The target was a CopY/TcrY family copper transport repressor from Fructobacillus.

Target sequence: MNITDTEQAIMRIIWTKKQATGREIITEAQLSHDWSSSTIKTLIRRLTDKGMITVDKSKSVFTYLPAVSENDATDDQAKRLFESVCDAYKGTLLTELIQSEPLSQSDIVKMQEILANRAKTAPKQVDCHCLHEDMDEACAMHAH

Starting minibinder sequence: GRPLMILAHAEVLLELTLLFAEHRYRQRLRAGEDPGAARRRYRRRLDEIQRRYERDVREIRAR

Predicted starting complex, target first:
Amino acid sequence: MNITDTEQAIMRIIWTKKQATGREIITEAQLSHDWSSSTIKTLIRRLTDKGMITVDKSKSVFTYLPAVSENDATDDQAKRLFESVCDAYKGTLLTELIQSEPLSQSDIVKMQEILANRAKTAPKQVDCHCLHEDMDEACAMHAH
Amino acid sequence: GRPLMILAHAEVLLELTLLFAEHRYRQRLRAGEDPGAARRRYRRRLDEIQRRYERDVREIRAR
Repeated sequence: MNITDTEQAIMRIIWTKKQATGREIITEAQLSHDWSSSTIKTLIRRLTDKGMITVDKSKSVFTYLPAVSENDATDDQAKRLFESVCDAYKGTLLTELIQSEPLSQSDIVKMQEILANRAKTAPKQVDCHCLHEDMDEACAMHAH
Repeated sequence: GRPLMILAHAEVLLELTLLFAEHRYRQRLRAGEDPGAARRRYRRRLDEIQRRYERDVREIRAR
């Protein structure tokens, strides 16, 4: 699911509170943003339409709940960013992430096992599958 | 030979590491870490991310 930066700010409020009324969302959002109540109500409606939140109407005041967990939303966004990279570069990208991100000893052991198995059948090179006929710099470098 | 990083790849790496840094910051706050300490950790990580991005861009443009 693709949401805007302003929609993300609303989701952070709901994830933090676990559930919130419209008034609670408006009050919290206006602590750090110069947004009107009508703007915030529009963002809430867009998030509902996108399936990111649900509305509990069983009480006199509507309560909004997350339909997607923060972890799942983060995982989805990371997957979309990773998928936007040319296949030939994904190995380099993963190497950079492994060097810079926190990893436990057990994470590293698990990665070593996966890589040892993959090495048995890995190709010498991964082809670049650029989406546009116009060449980008990465595609040109692979021809070298 | 290893494929060379281009600006588009450096930007994806930047966005991924920013996403992860913010997520860890929010998780630390939810876990009850002192907000000042959590903010200082987050800021240090952002500085590391920015320095790597600037280095990557310089290397790309020097070609």

All structures and binding changes here were computed by a predictive model, and none was measured.

## Candidate 1: position 22

With p.Glu22Thr, in the binder's first helix, the starting design was predicted to be outperformed. Glutamate had formed a salt bridge with target Arg12, which threonine only grazed, while binder Arg26 gained packing against target Glu70. That neighbouring adjustment may have outweighed the lost bridge. This candidate became the template, the design on which further swaps were made.

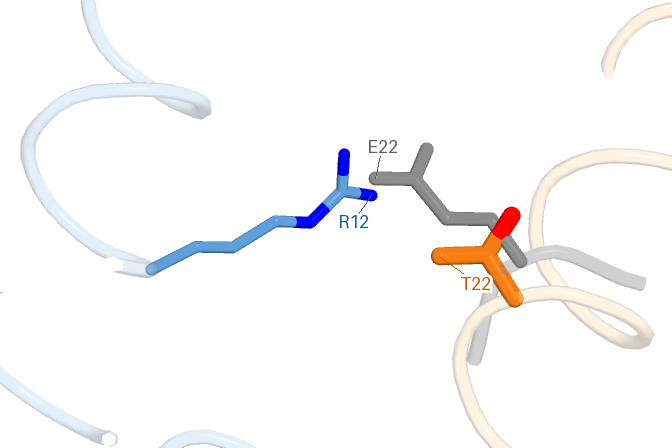
The p.Glu22Thr swap beside target Arg12, with the old side chain gray, the new one orange and target residues blue. These views use one predicted model apiece and draw its polar contacts as dashes; a bond that most other predictions lack is treated as absent in the text.

## Candidate 2: position 16

What p.Leu16Gln produced was far weaker predicted binding. On the first helix, leucine had nestled among target Ala78, Leu81 and Leu93; with glutamine, the binder could not be placed reliably. A polar amide probably suited this hydrophobic patch poorly. The template stood.

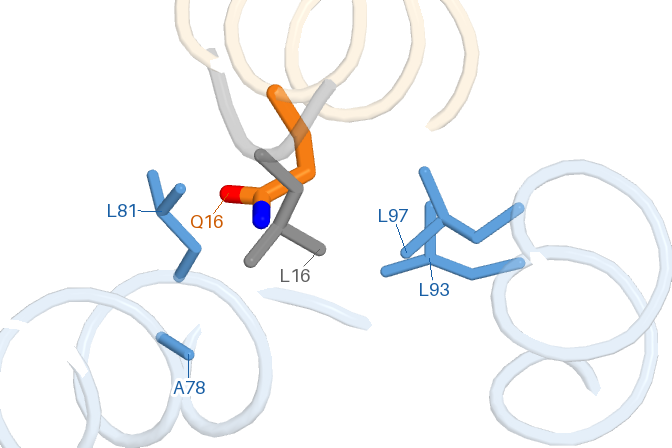
The p.Leu16Gln swap with target Ala78, Leu81, Leu93 and Leu97.

## Candidate 3: positions 4, 12, 17 and 30

With p.Leu4Pro + p.Val12Ala + p.Thr17Asn + p.Arg30Ala, the modelled association seemed to deteriorate. Binder Pro4 exchanged packing against target Met141 for a backbone hydrogen bond to target Tyr89. Binder Ala12 lost target Leu81 and only brushed Val85, binder Asn17 stayed peripheral, and binder Ala30 gave up a salt bridge to target Glu70. No single swap could be blamed, and none was kept.

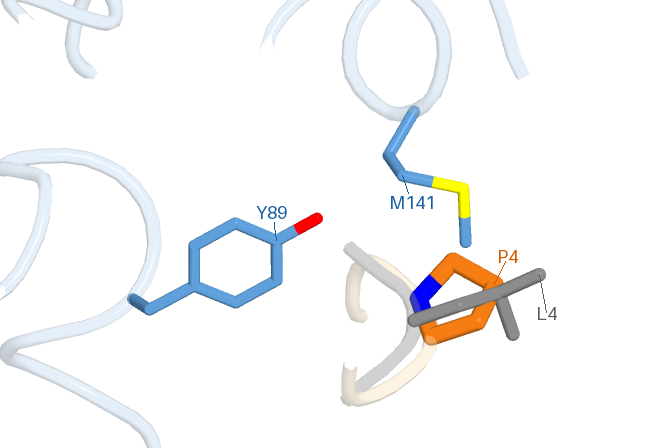
The p.Leu4Pro swap with target Tyr89 and Met141.

## Candidate 4: position 52

The predicted interface for p.Arg52Trp was about as good as the template's. This second-helix position traded a salt bridge and packing with target Glu96 for contact with target Ser100, suggesting that the bridge was replaceable. Arginine stayed.

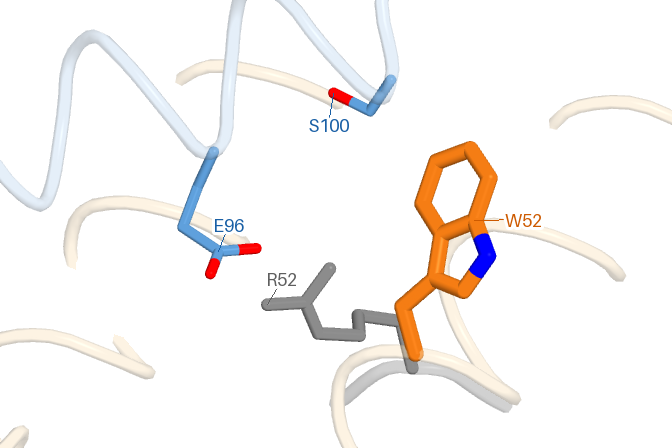
The p.Arg52Trp swap near target Glu96 and Ser100.

## Candidate 5: position 26

Against p.Arg26Glu, the template remained by far the better predicted binder. The first-helix arginine had hydrogen-bonded to target Thr16 and the backbone of target Arg12, despite the latter's positive charge, and formed a salt bridge with target Glu70. Glutamate lost these links and set a negative charge beside that same target acid, probably adding repulsion.

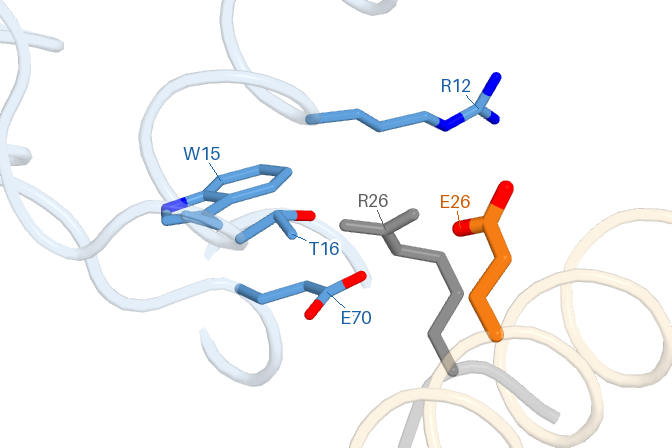
The p.Arg26Glu swap among target Arg12, Trp15, Thr16 and Glu70.

## Candidate 6: positions 9, 17, 27 and 60

Together, p.His9Gln + p.Thr17His + p.Gln27Arg + p.Ile60Leu produced weaker predicted binding. Binder Gln9 kept target Tyr89 but lost Met135, and binder Arg27 lost a hydrogen bond to target Asn71. Binder His17 gained one to target Glu101, while position 60 remained off the interface. The losses apparently outweighed the gains, and the set was dropped.

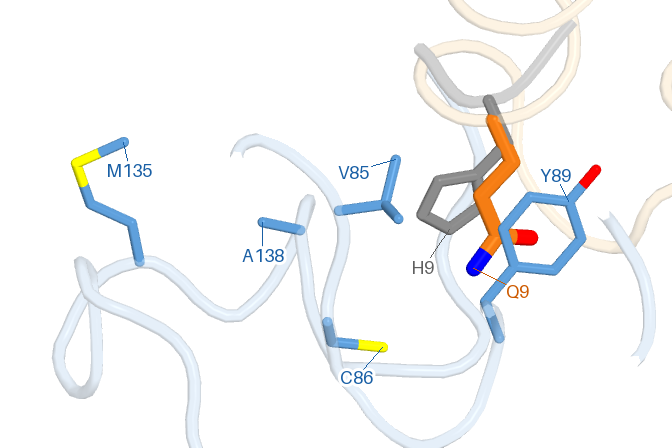
The p.His9Gln swap with target Val85, Tyr89 and Met135.

## Candidate 7: position 15

With p.Glu15Gln, the computed association seemed to improve. Both side chains lay against target Leu81 from the first helix, so the contacts alone did not explain the gain. A neutral amide may have been cheaper than a charge to shield from water beside leucine. This candidate became the template.

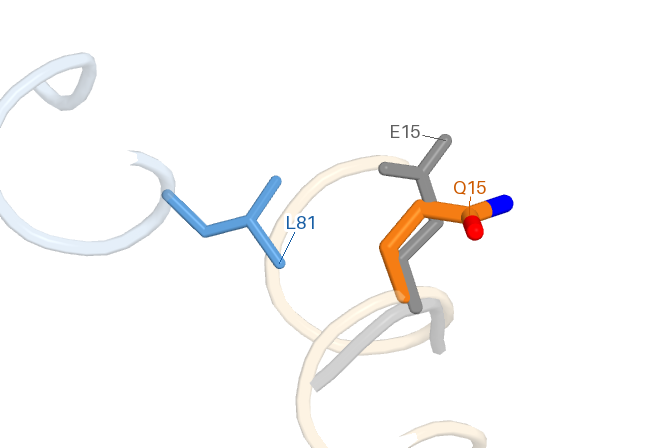
The p.Glu15Gln swap beside target Leu81.

## Candidate 8: positions 5, 12, 24 and 45

The predicted interface for p.Met5Trp + p.Val12Phe + p.Arg24Val + p.Arg45His was far worse than the template's. Binder Trp5 reached target Leu93 and Glu96, and binder Phe12 added contacts with target Phe82 and Leu93. However, the binder shifted, and its positions 24 and 45 both lost salt bridges to target Glu101, although binder Arg52 picked one up. Added bulk, lost charge or both could have been responsible. The template stood.

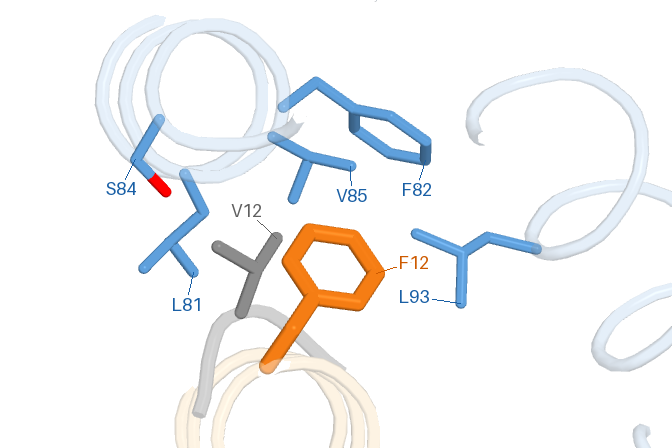
The p.Val12Phe swap among target Leu81, Phe82, Val85 and Leu93.

## Candidate 9: position 6

With p.Ile6Asn, the template was predicted to be matched. The loop isoleucine had rested against target Ala138, whereas asparagine found no lasting partner. That contact therefore seemed to contribute little. Isoleucine stayed.

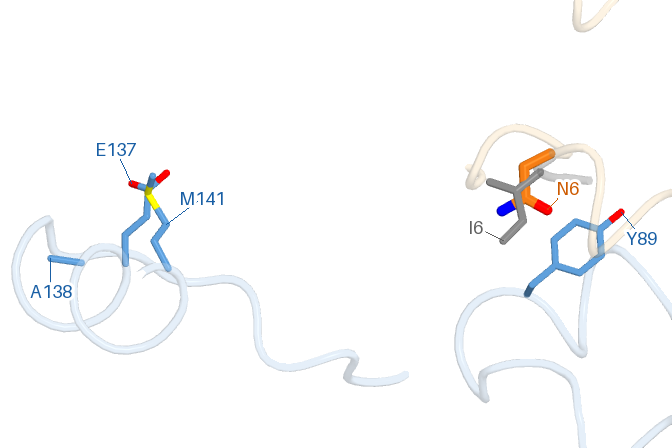
The p.Ile6Asn swap near target Glu137, Ala138 and Met141.

## Candidate 10: positions 2, 4, 17 and 30

What p.Arg2Pro + p.Leu4Ile + p.Thr17Lys + p.Arg30Tyr produced was tighter predicted binding. On the first helix, binder Tyr30 replaced a salt bridge to target Glu70 with a hydrogen bond and packing, as its hydroxyl and ring allowed. Binder Pro2, Ile4 and Lys17 only skimmed the target. Elsewhere, binder Leu16 gained target Leu97, while binder His23 lost target Glu70. No swap could be credited alone, and all four entered the template.

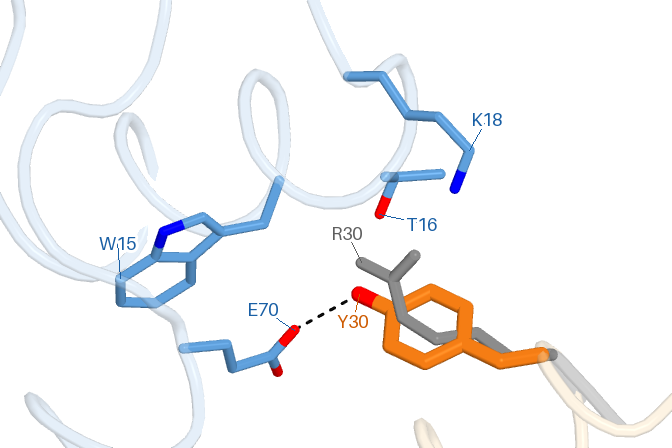
The p.Arg30Tyr swap with target Trp15, Thr16, Lys18 and Glu70.

## Candidate 11: position 19

With p.Leu19Tyr, the modelled association seemed to deteriorate sharply. The first-helix leucine had fitted against target Thr74, Gln77 and Ala78. Tyrosine kept only Gln77 of these and reached target Gln8 instead, suggesting that the ring was too large for the original niche. Leucine stayed.

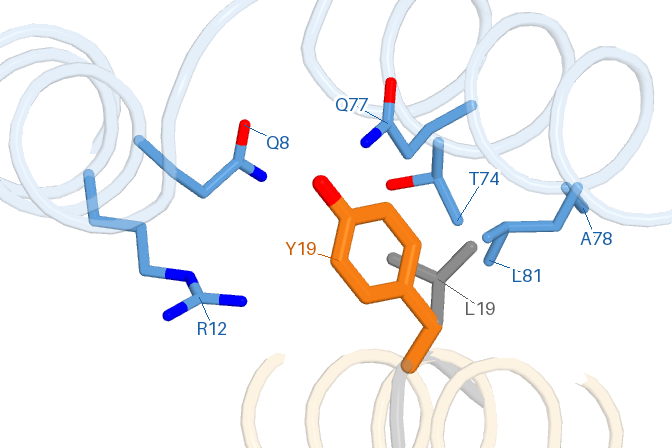
The p.Leu19Tyr swap with target Gln8, Thr74, Gln77 and Ala78.

## Candidate 12: position 38

The computed interface for p.Ala38Val was roughly equal to the template's. Neither residue made lasting contact with the target from this second-helix position, which plausibly explained the tolerance. The swap was not kept.

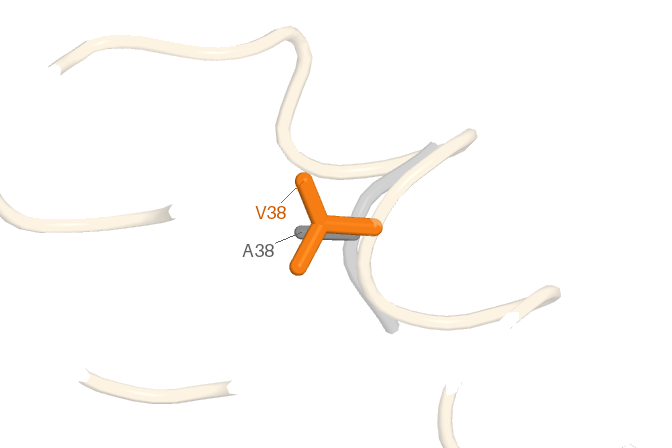
The p.Ala38Val swap, with no target residue near enough to draw.

## Candidate 13: position 4

The p.Ile4Arg candidate was expected to match the template. In the binder's loop, isoleucine had made only glancing contacts; arginine formed a salt bridge with target Glu137 and leaned on target Met141. Losses elsewhere may have offset this: binder Leu16 parted from target Leu97, and binder Arg45 lost its hydrogen bond to the backbone of target Ser100. The template stood.

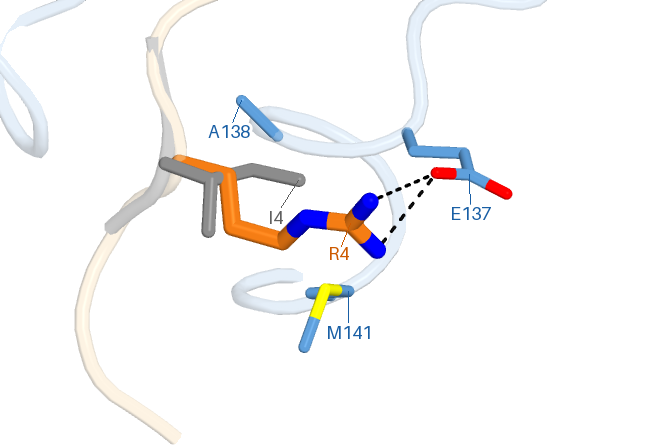
The p.Ile4Arg swap near target Glu137, Ala138 and Met141.

## Candidate 14: position 16

The p.Leu16Met swap left predicted binding essentially unaltered. Methionine retained target Ala78, Leu81, Leu93 and Leu97 and added Phe82. Set beside the glutamine result, this suggested that hydrophobic character mattered more here than exact shape. Leucine stayed.

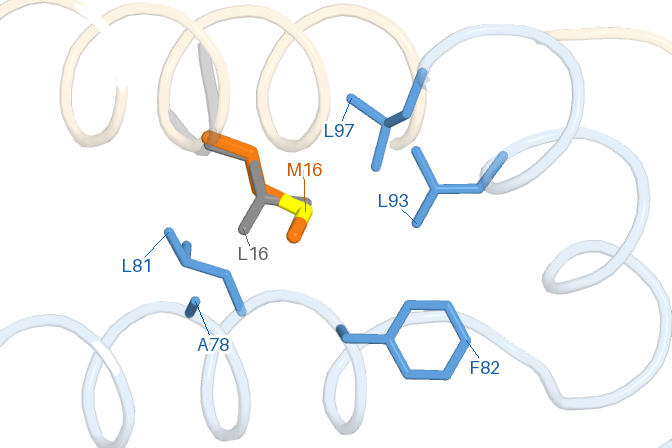
The p.Leu16Met swap among target Ala78, Leu81, Phe82, Leu93 and Leu97.

## Candidate 15: position 26

With p.Arg26His, the predicted association deteriorated greatly. Histidine still touched and hydrogen-bonded to target Arg12, but lost target Thr16 and Glu70. Since glutamate had also fared badly, the site probably depended on arginine's reach and positive charge. The template stood.

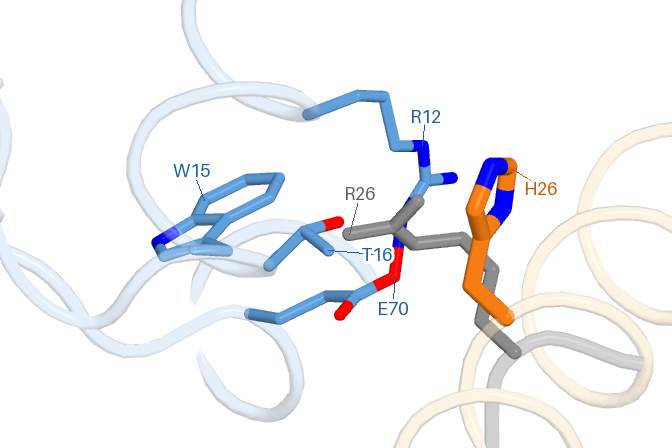
The p.Arg26His swap among target Arg12, Trp15, Thr16 and Glu70.

## Candidate 16: positions 4, 15, 22 and 30

The modelled interface for p.Ile4Leu + p.Gln15Glu + p.Thr22Glu + p.Tyr30Arg was far worse than the template's. All four restored starting residues. Binder Glu22 and Arg30 regained salt bridges to target Arg12 and Glu70, respectively, while contacts at positions 4 and 15 changed little. The contacts did not explain the decline, but it agreed with the earlier gains from removing each glutamate separately. None was kept.

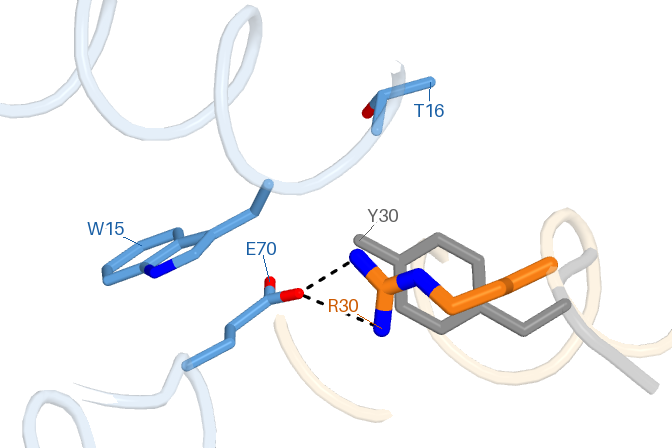
The p.Tyr30Arg swap with target Trp15, Thr16 and Glu70.

## Candidate 17: position 17

With p.Lys17Thr, the template was matched in predicted binding. Both first-helix residues only brushed target Leu97, Ser100 and Glu101, although binder Leu16 lost its contact with target Leu97. Lysine thus seemed unnecessary for candidate 10's gain, but it stayed.

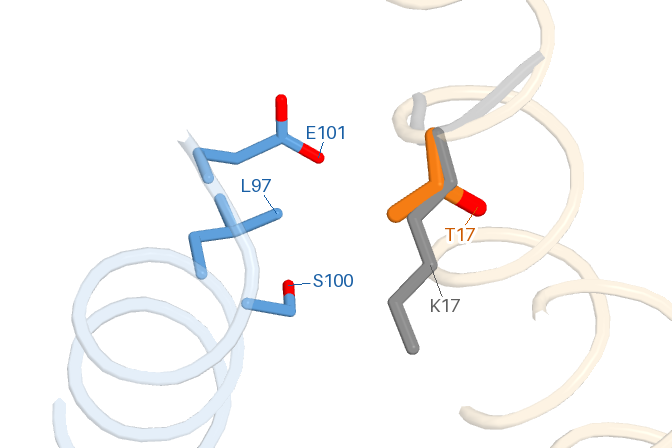
The p.Lys17Thr swap near target Leu97, Ser100 and Glu101.

## The resulting design and its lessons

The best design was candidate 10, carrying p.Arg2Pro + p.Leu4Ile + p.Glu15Gln + p.Thr17Lys + p.Glu22Thr + p.Arg30Tyr. It was predicted to bind far better than the start, with a confidently modelled interface.

Final sequence: GPPIMILAHAEVLLQLKLLFATHRYRQRLYAGEDPGAARRRYRRRLDEIQRRYERDVREIRAR

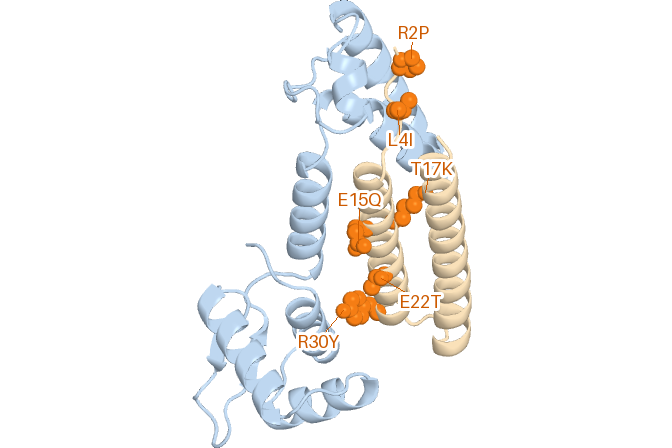
The final complex, with the target pale blue, the binder pale orange and side chains that differ from the start as orange spheres.

The predictions favored a first helix with a hydrophobic face, formed by binder Val12, Leu13, Leu16, Leu19 and Phe20, against the target surface around Ala78, Leu81 and Leu93. Binder position 16 accepted leucine or methionine but not glutamine, and position 19 strongly preferred leucine to bulky tyrosine.

Polar contacts flanked that face. The clearest preference was for binder Arg26, linking target Arg12, Thr16 and Glu70. Binder His23, never varied, hydrogen-bonded to target Asn71 and Thr74. Binder Tyr30 beside target Glu70, and binder Arg24 and Arg45 facing target Glu101, were supported only by combined swaps.

The predictions also favored neutral residues over glutamate at binder positions 15 and 22, and were indifferent to the single swaps at 4, 6, 17, 38 and 52. They argued against putting a polar residue in the centre of the hydrophobic face, crowding position 19, replacing binder Arg26, or assuming that every added salt bridge would help.